Our target is a bacterial peptidyl-prolyl cis-trans isomerase: MKKIFFCLTLTLATLLTGCGGGSNNTPSGPTLLQTTDTLVGTGASAVAGNTLTVNYTGWLYDATAAQNHGKQFDSSVGRAPFSFKLGAGQVIAGWDQGMVGMKVGGKRTLIIPSALGYGSSGAGGGLIPPNAALVFDVELIAIQ

Our starting design is a 70-residue minibinder: EDYEIFLVLEEDGLRLEFIEEDGYFTIDARYEDEDGIIMELFLLPMKKNSEETIELIEEYFEEQKEAYKQ

Backbone model:
């Protein structure tokens, strides 16, 4: 006899998960992608299909930290910039959506909700916890 | 368990091991500087995306290799 308790998943759990704790901190952070140009570039503007070359630094989102910079989990500083095709699903969705319209030479802060980041799975063997929102500072070096 | 070595590229003193887990990559990088052999583990915001994934990884490796030669 198989135990098909789909209904059981307690389920409950599902919707209710929202009742986490009595904290005024939002564990998951923002629910929508937020972008802020900290420097508007003077060069070409990025559109889907372009190959972008960027420098970046990424942190876990922390509502209580300055600039929402929680634990830093990666940075291209000290390595070569990273190149990818915009809008092609080669990177997390928050990048594909958040960098459209950046101009070469520009800098943009991306606050990425977990749904547009690494989702409920997390990543990096726990470096990115499940349901973590992210903050990236990105500099657009070139478009090809 | 859930992770898998997807590809290893090594040339000119730079070794990158791409470890795939749930469609995302962690990079185990190994290279030498003035203090000896350096090993770093970092998360590239790259997604596994079918056949184009290998091409993207190879381009990434070439970019890092050029920077390493400097």

At the site, a binder loop lies across a hydrophobic patch formed by target Tyr56, Phe82, Ile92, Trp95 and Tyr118, while the binder's helix runs past target Ala80, Ser83 and Gln90. Every structure and binding effect here is computed, and none is measured. We compare each mutant with the best design so far, called the parent.

Binder Gln64, on the helix, rests against target Ala80 and hydrogen-bonds to its backbone. How would Q64L change the binder's engagement with the target? Predicted engagement stays about the same, so we keep the parent. The leucine meets target Arg79 instead, and binder Glu63 loses its hydrogen bond to target Ser83. Either these hydrogen bonds are worth little, or the new packing offsets their loss.

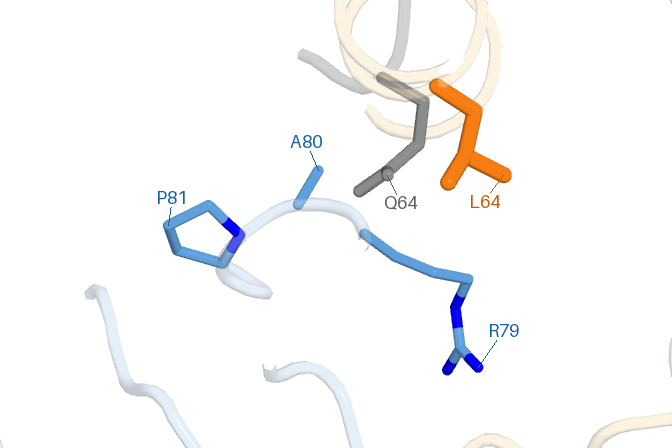
Q64L beside target Arg79, Ala80 and Pro81, with the old side chain gray, the new one orange and the target's residues blue. These views use one predicted model apiece and draw its polar contacts as dashes; only those that persist from model to model count as bonds in the text.

In the binder's loop, Leu43 sits among target Tyr118, Ala123 and Ile128. Would L43Y make the binder better? Probably not; it looks worse. The mutant cannot be placed reliably on the target, so we can only suppose that a rigid ring with a polar tip fits this space less easily than a smaller aliphatic group.

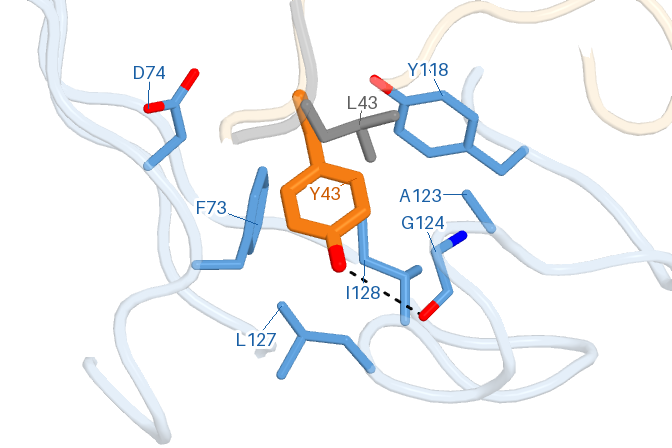
L43Y among target Phe73, Tyr118, Ala123 and Ile128.

Binder Tyr60 reaches from the helix to target Phe82. If we have budget only for mutants that improve binding, does Y60D qualify? It doesn't; predicted binding falls sharply. No dependable pose emerges, but replacing an aromatic partner with a short, charged side chain plausibly leaves the target's phenylalanine poorly covered.

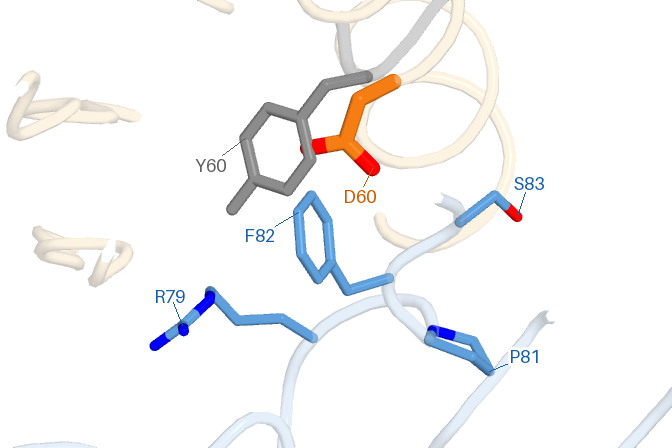
Y60D laid onto the parent's pose, near target Pro81, Phe82 and Ser83.

Binder Tyr24, on the third strand, touches target Ile92 and shares target Tyr118 with binder Leu43. Is Y24Q/L43P tolerated without loss of affinity? No, the modelled affinity drops, and the binder's placement is uncertain. Glutamine gives up an aromatic surface, while proline restricts the loop's backbone. Either could be responsible.

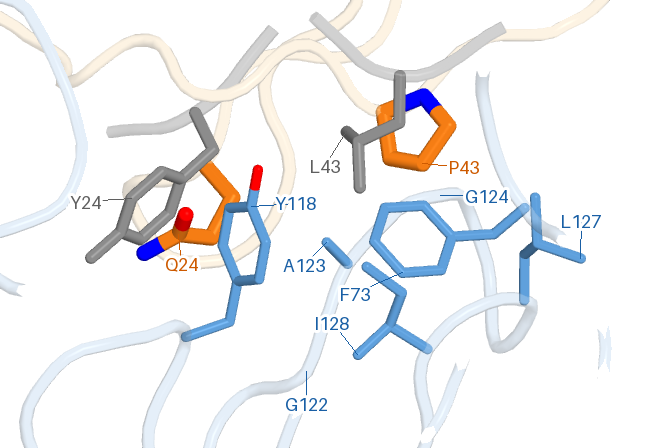
Y24Q/L43P, with target Phe73, Tyr118, Ala123 and Ile128.

Binder Pro45 nestles against target Tyr56, Ile92 and Trp95, and its backbone hydrogen-bonds to that of the isoleucine. On the helix, binder Glu63 bonds to target Ser83. What would P45M/E63T do to engagement? It is predicted to weaken it greatly, leaving no trustworthy pose. I suspect the loss of proline, whose compact ring both shapes the loop and suits an aromatic pocket, but this pair does not separate the two effects.

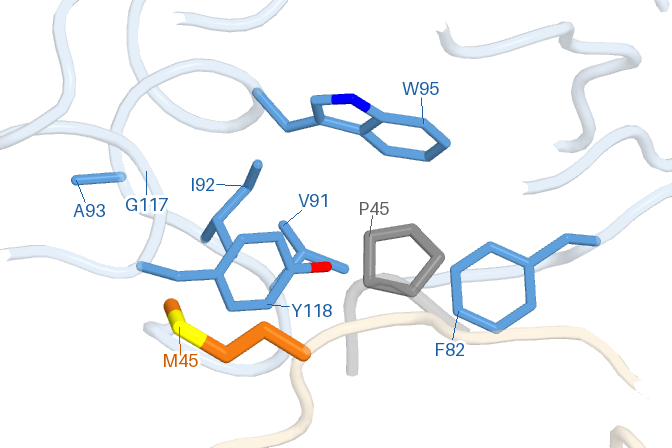
P45M laid onto the parent's pose, among target Phe82, Ile92, Trp95 and Tyr118.

Near the end of the helix, binder Ala67 touches only target Ala80. Would A67Y make a better binder? Probably, yes, and this mutant becomes the parent. The tyrosine spreads across target Gly78, Arg79 and Ala80. The gain likely comes from laying a broad ring over a stretch of loop that a methyl group cannot span.

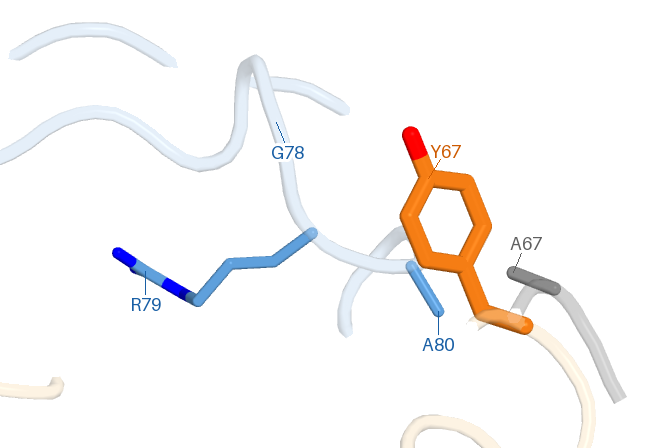
A67Y beside target Gly78, Arg79 and Ala80.

Binder Phe42, on the fourth strand, lies against target Asp74 and Arg79. Does F42D earn a place in our budget? It doesn't; computed binding drops steeply. Without a reliable pose the reason is a guess: aspartate removes the ring's packing surface and may bring a negative charge close to the target's own aspartate.

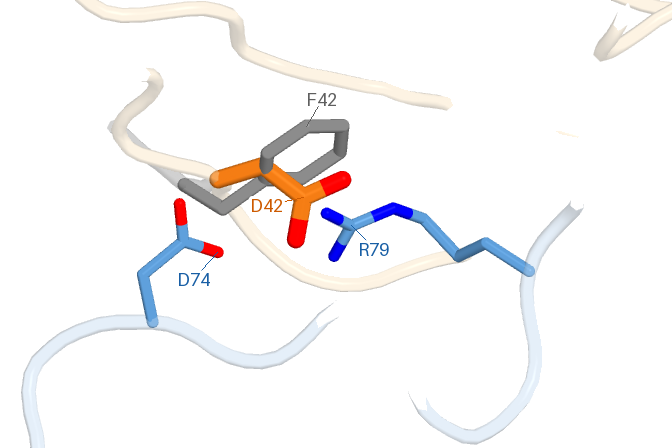
F42D beside target Asp74 and Arg79.

Binder Asp22, in a loop, only grazes target Ser121, and binder Leu43 contacts target Tyr118, Ala123 and Ile128. Can the binder take D22N/L43I without losing affinity? Yes, and predicted affinity even improves, so both changes are carried forward. The asparagine settles against target Ser121, while the isoleucine keeps the leucine's partners and adds target Gly124 and Leu127. A closer fit to this target loop seems to help, though neither change can claim the credit alone.

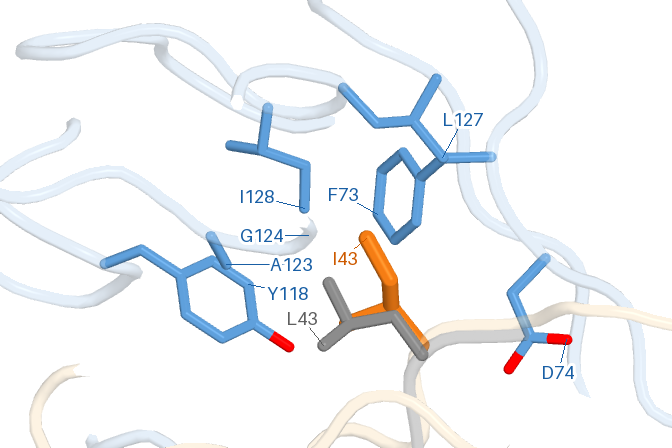
L43I among target Tyr118, Ala123, Gly124, Leu127 and Ile128.

Binder Glu59, on the helix, has no lasting contact with the target. How would E59K alter engagement? It strengthens predicted engagement greatly, giving us a new parent. Yet the lysine merely brushes target Thr51, Ser83 and Gln144. Elsewhere, binder Tyr3 reaches target Gly125, and binder Ile43 trades target Tyr118 for Phe73 and a backbone hydrogen bond to Asp74. Binder Phe42 leaves target Asp74, and binder Glu40 loses a salt bridge to target Arg79. These exchanges do not obviously explain so large a gain. Perhaps a positive charge eases repulsion within this very acidic binder.

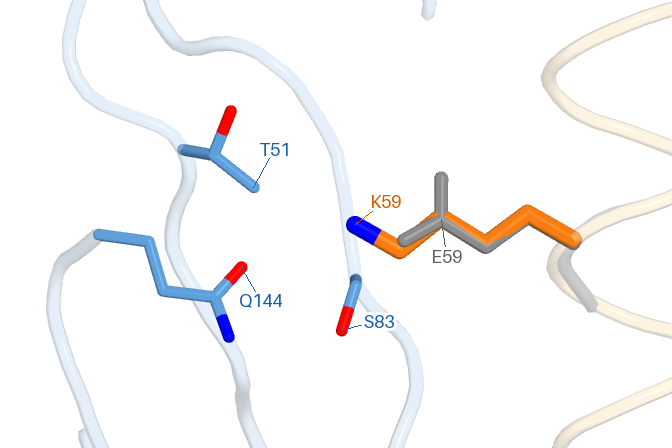
E59K near target Thr51, Ser83 and Gln144, with the earlier binder laid onto the mutant's pose.

Binder Glu63 still hydrogen-bonds to target Ser83. Would the same charge reversal here, E63K, make the binder better? Probably not; it looks unchanged, and the parent stays. The lysine just skims target Ala80, and binder Tyr67 loses the hydrogen bond it makes in the parent to the backbone of target Gly78. Neither bond appears essential, which adds to our suspicion of the proline change in P45M/E63T.

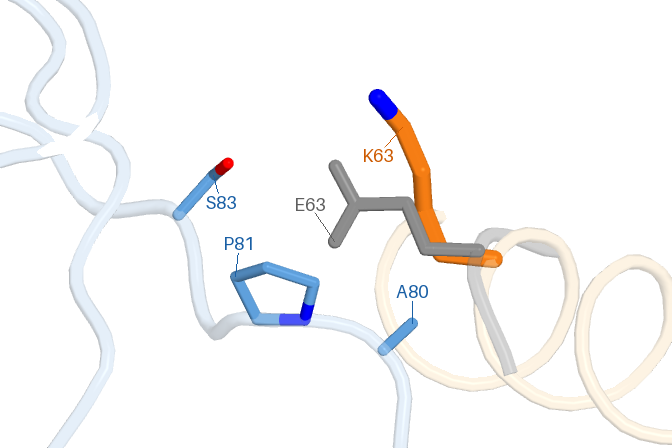
E63K beside target Ala80, Pro81 and Ser83.

Binder Leu41, on the fourth strand, makes glancing contact with target Asp74. If we pay only for improved binding, does L41F qualify? No, binding is expected to go down. The phenylalanine lightly touches target Leu10, and the binder shifts. Binder Glu40, Phe42 and Ile43 recover the contacts lost with E59K, but Ile43 gives up its backbone bond to target Asp74, and binder Leu44 parts from target Tyr56. The larger ring may push the loop into a poorer position.

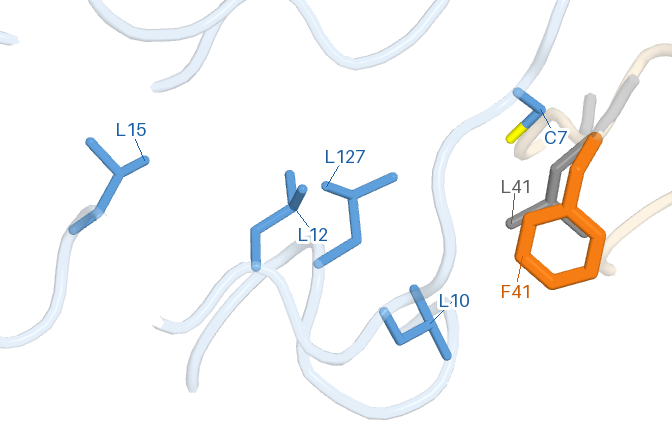
L41F with target Cys7, Leu10, Leu12, Leu15 and Leu127.

Binder Glu11, on the first strand, lies against target Met1 and Lys2, while binder Ile19, on the second, has no steady target partner. Is E11D/I19L tolerated with affinity intact? No, some predicted affinity is lost. Neither new residue holds on to the target. Binder Ile43 gains target Ile128, and binder Tyr67 loses its bond to target Gly78. Aspartate may be too short to reach the target's N-terminus, although the leucine could also disturb the binder's own packing.

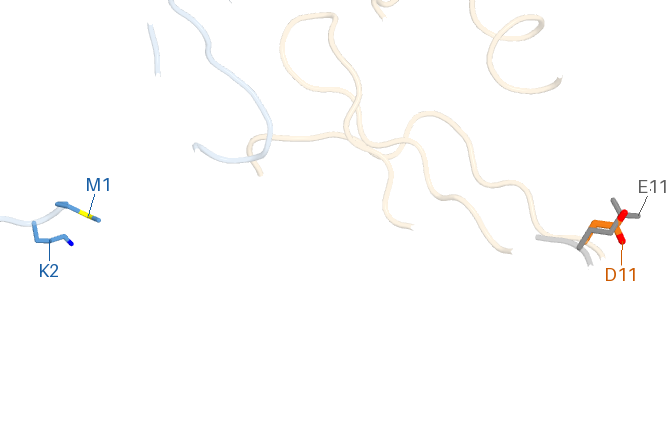
E11D beside target Met1 and Lys2.

Binder Leu44, in the loop, touches target Tyr56 and Phe82, whereas binder Asp28, on the third strand, makes no consistent target contact. How would D28G/L44M affect engagement? The modelled engagement is much weaker. The glycine finds no partner, and the methionine keeps target Phe82 and makes a backbone hydrogen bond to target Tyr118, but loses Tyr56. Among other rearrangements, binder Pro45 leaves target Phe136, and binder Ile43 loses its bond to target Asp74. Branched leucine may fill the pocket better, or glycine may loosen the strand.

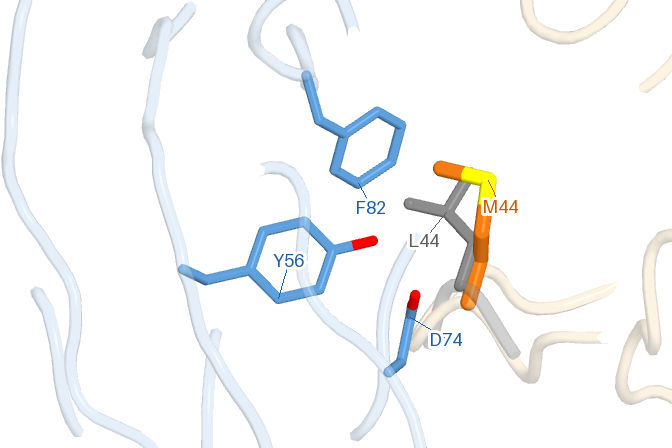
L44M among target Tyr56, Asp74 and Phe82.

Return to binder Gln64, which packs against target Ala80 and bonds to its backbone. Would Q64W improve the binder? Probably not; it looks worse. The tryptophan moves to target Arg79, binder Ile43 picks up target Ile128, and binder Tyr67 loses its bond to target Gly78. Leucine makes the same switch of partner at no apparent cost in the starting design, so the likelier trouble is tryptophan's bulk, now one helical turn from Tyr67.

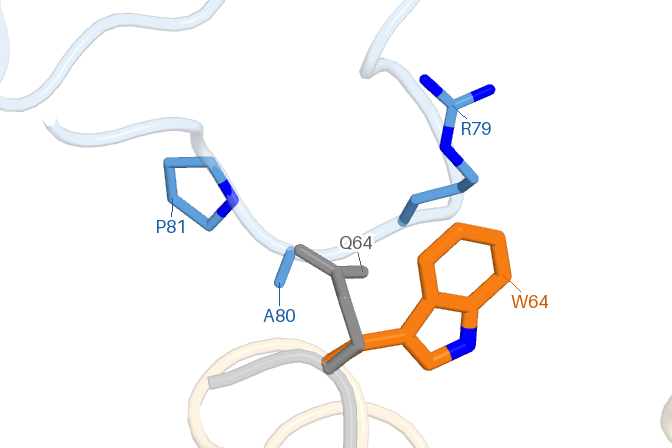
Q64W beside target Arg79, Ala80 and Pro81.

Binder Val8, on the first strand, packs against target Phe5 and pairs with it backbone to backbone, while binder Asp28 still lacks a steady target contact. Is V8D/D28Q worth our budget? It isn't; predicted binding goes far down. Neither new residue engages the target, and the pose moves. Binder Phe42 and Ile43 gain contacts, but binder Tyr3, Asn22 and Tyr24 lose target Gly125, Ser121 and Ile92, respectively. Aspartate suits neither a strand nor a hydrophobic neighbor, which could explain this. Notice, though, that both mutants replacing Asp28 fare very badly, so it may matter too.

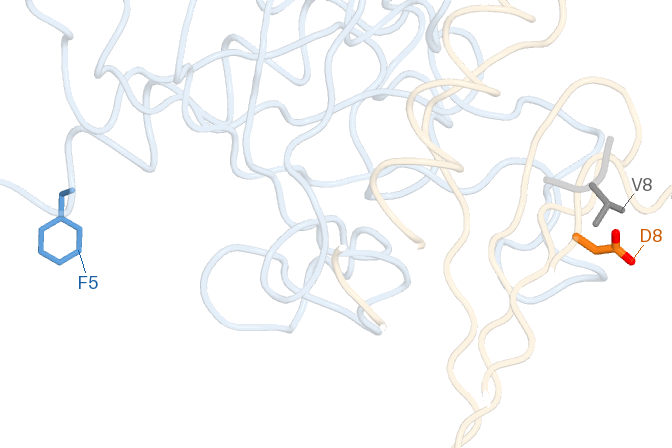
V8D beside target Phe5.

The backbone of binder Glu10 pairs with that of target Lys3, and binder Tyr67 covers target Gly78, Arg79 and Ala80. Does affinity survive E10Q/Y67D? No, the computed loss is large. The glutamine has no stable contact, and the aspartate keeps only target Ala80. Binder Tyr3 and Pro45 lose target Gly125 and Phe136, respectively, though binder Ile43 gains target Ile128. Given what A67Y does alone, removing the ring probably contributes, but the broken strand pairing may share the blame.

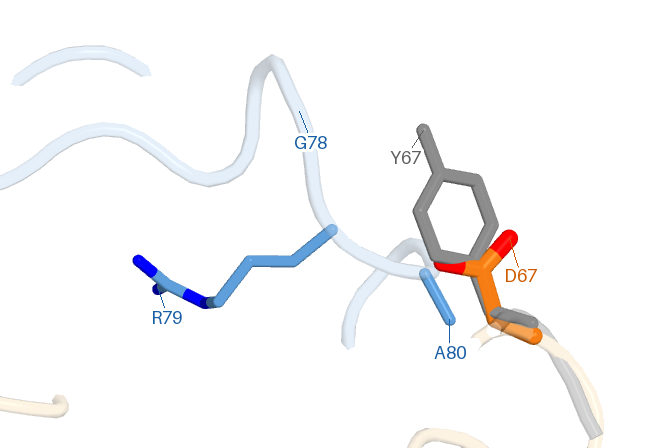
Y67D beside target Gly78, Arg79 and Ala80.

Binder Thr26, on the third strand, rests on target Gly124. How would T26S change engagement? It leaves predicted engagement about level, and we keep the parent. The serine touches that glycine more lightly, while binder Ile43 gains target Ile128 and binder Tyr3 loses target Gly125. Threonine's methyl group apparently adds little here.

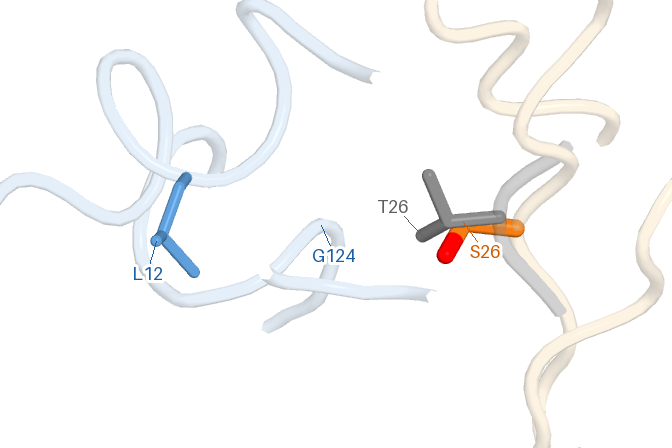
T26S near target Leu12 and Gly124.

In the current parent, binder Phe42 leans on target Arg79 alone. Would F42D make the binder better in this setting? Probably not; it again looks far worse. This time we can see the aspartate touching target Arg79 and forming a salt bridge with it, but also lying close to negatively charged target Asp74. Among other shifts, binder Pro45 loses target Phe136, and binder Tyr67 its bond to target Gly78. The salt bridge seemingly cannot repay the repulsion and the missing ring.

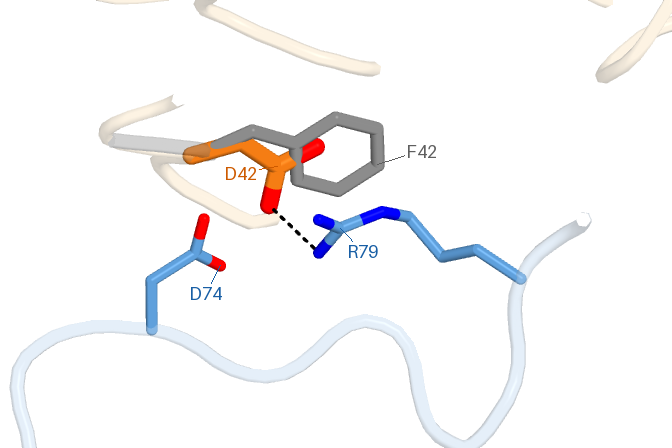
F42D with target Asp74 and Arg79.

The best design overall carries D22N/L43I/E59K/A67Y and is predicted to bind far better than the start, with a confidently modelled interface: EDYEIFLVLEEDGLRLEFIEENGYFTIDARYEDEDGIIMELFILPMKKNSEETIELIEKYFEEQKEYYKQ

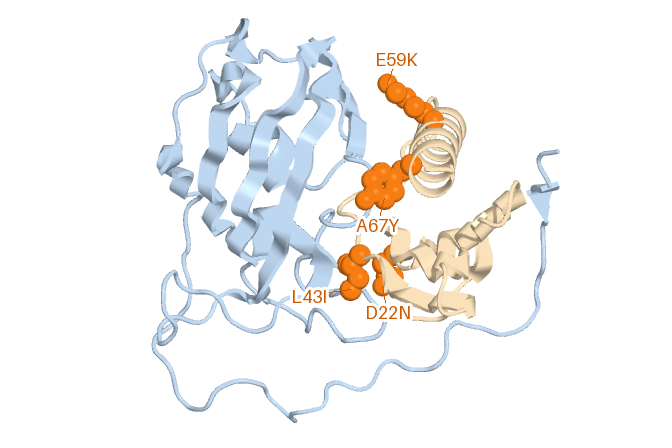
The whole final complex, with the target pale blue, the binder pale orange and the side chains that differ from the start as orange spheres.

So what does this target want from a binder? The predictions favor a loop of compact hydrophobic side chains. Binder Ile43 meets target Phe73, Gly124 and Leu127, binder Leu44 meets target Tyr56 and Phe82, and binder Pro45 sits against target Ile92, Trp95 and Phe136. Backbone hydrogen bonds to target Asp74, Gln90 and Ile92 secure this loop. Around it, they favor aromatic rings, each supported by a single change: binder Phe42 on target Arg79, binder Tyr60 on target Phe82, and binder Tyr67 across target Gly78 to Ala80.

They also strongly favor lysine over glutamate at binder position 59, for reasons the contacts leave unclear. The case for binder Asn22, Tyr24, Asp28 and the exact loop residues rests largely on paired changes, as does that for pairing the binder's first strand with target Lys3 and Phe5. Binder positions 26, 63 and 64 allow some latitude, accepting serine, lysine and leucine, respectively. What the predictions disfavor is a bulky ring at binder position 41, 43 or 64 and, above all, aspartate in place of an interface aromatic, even where a target arginine offers it a salt bridge.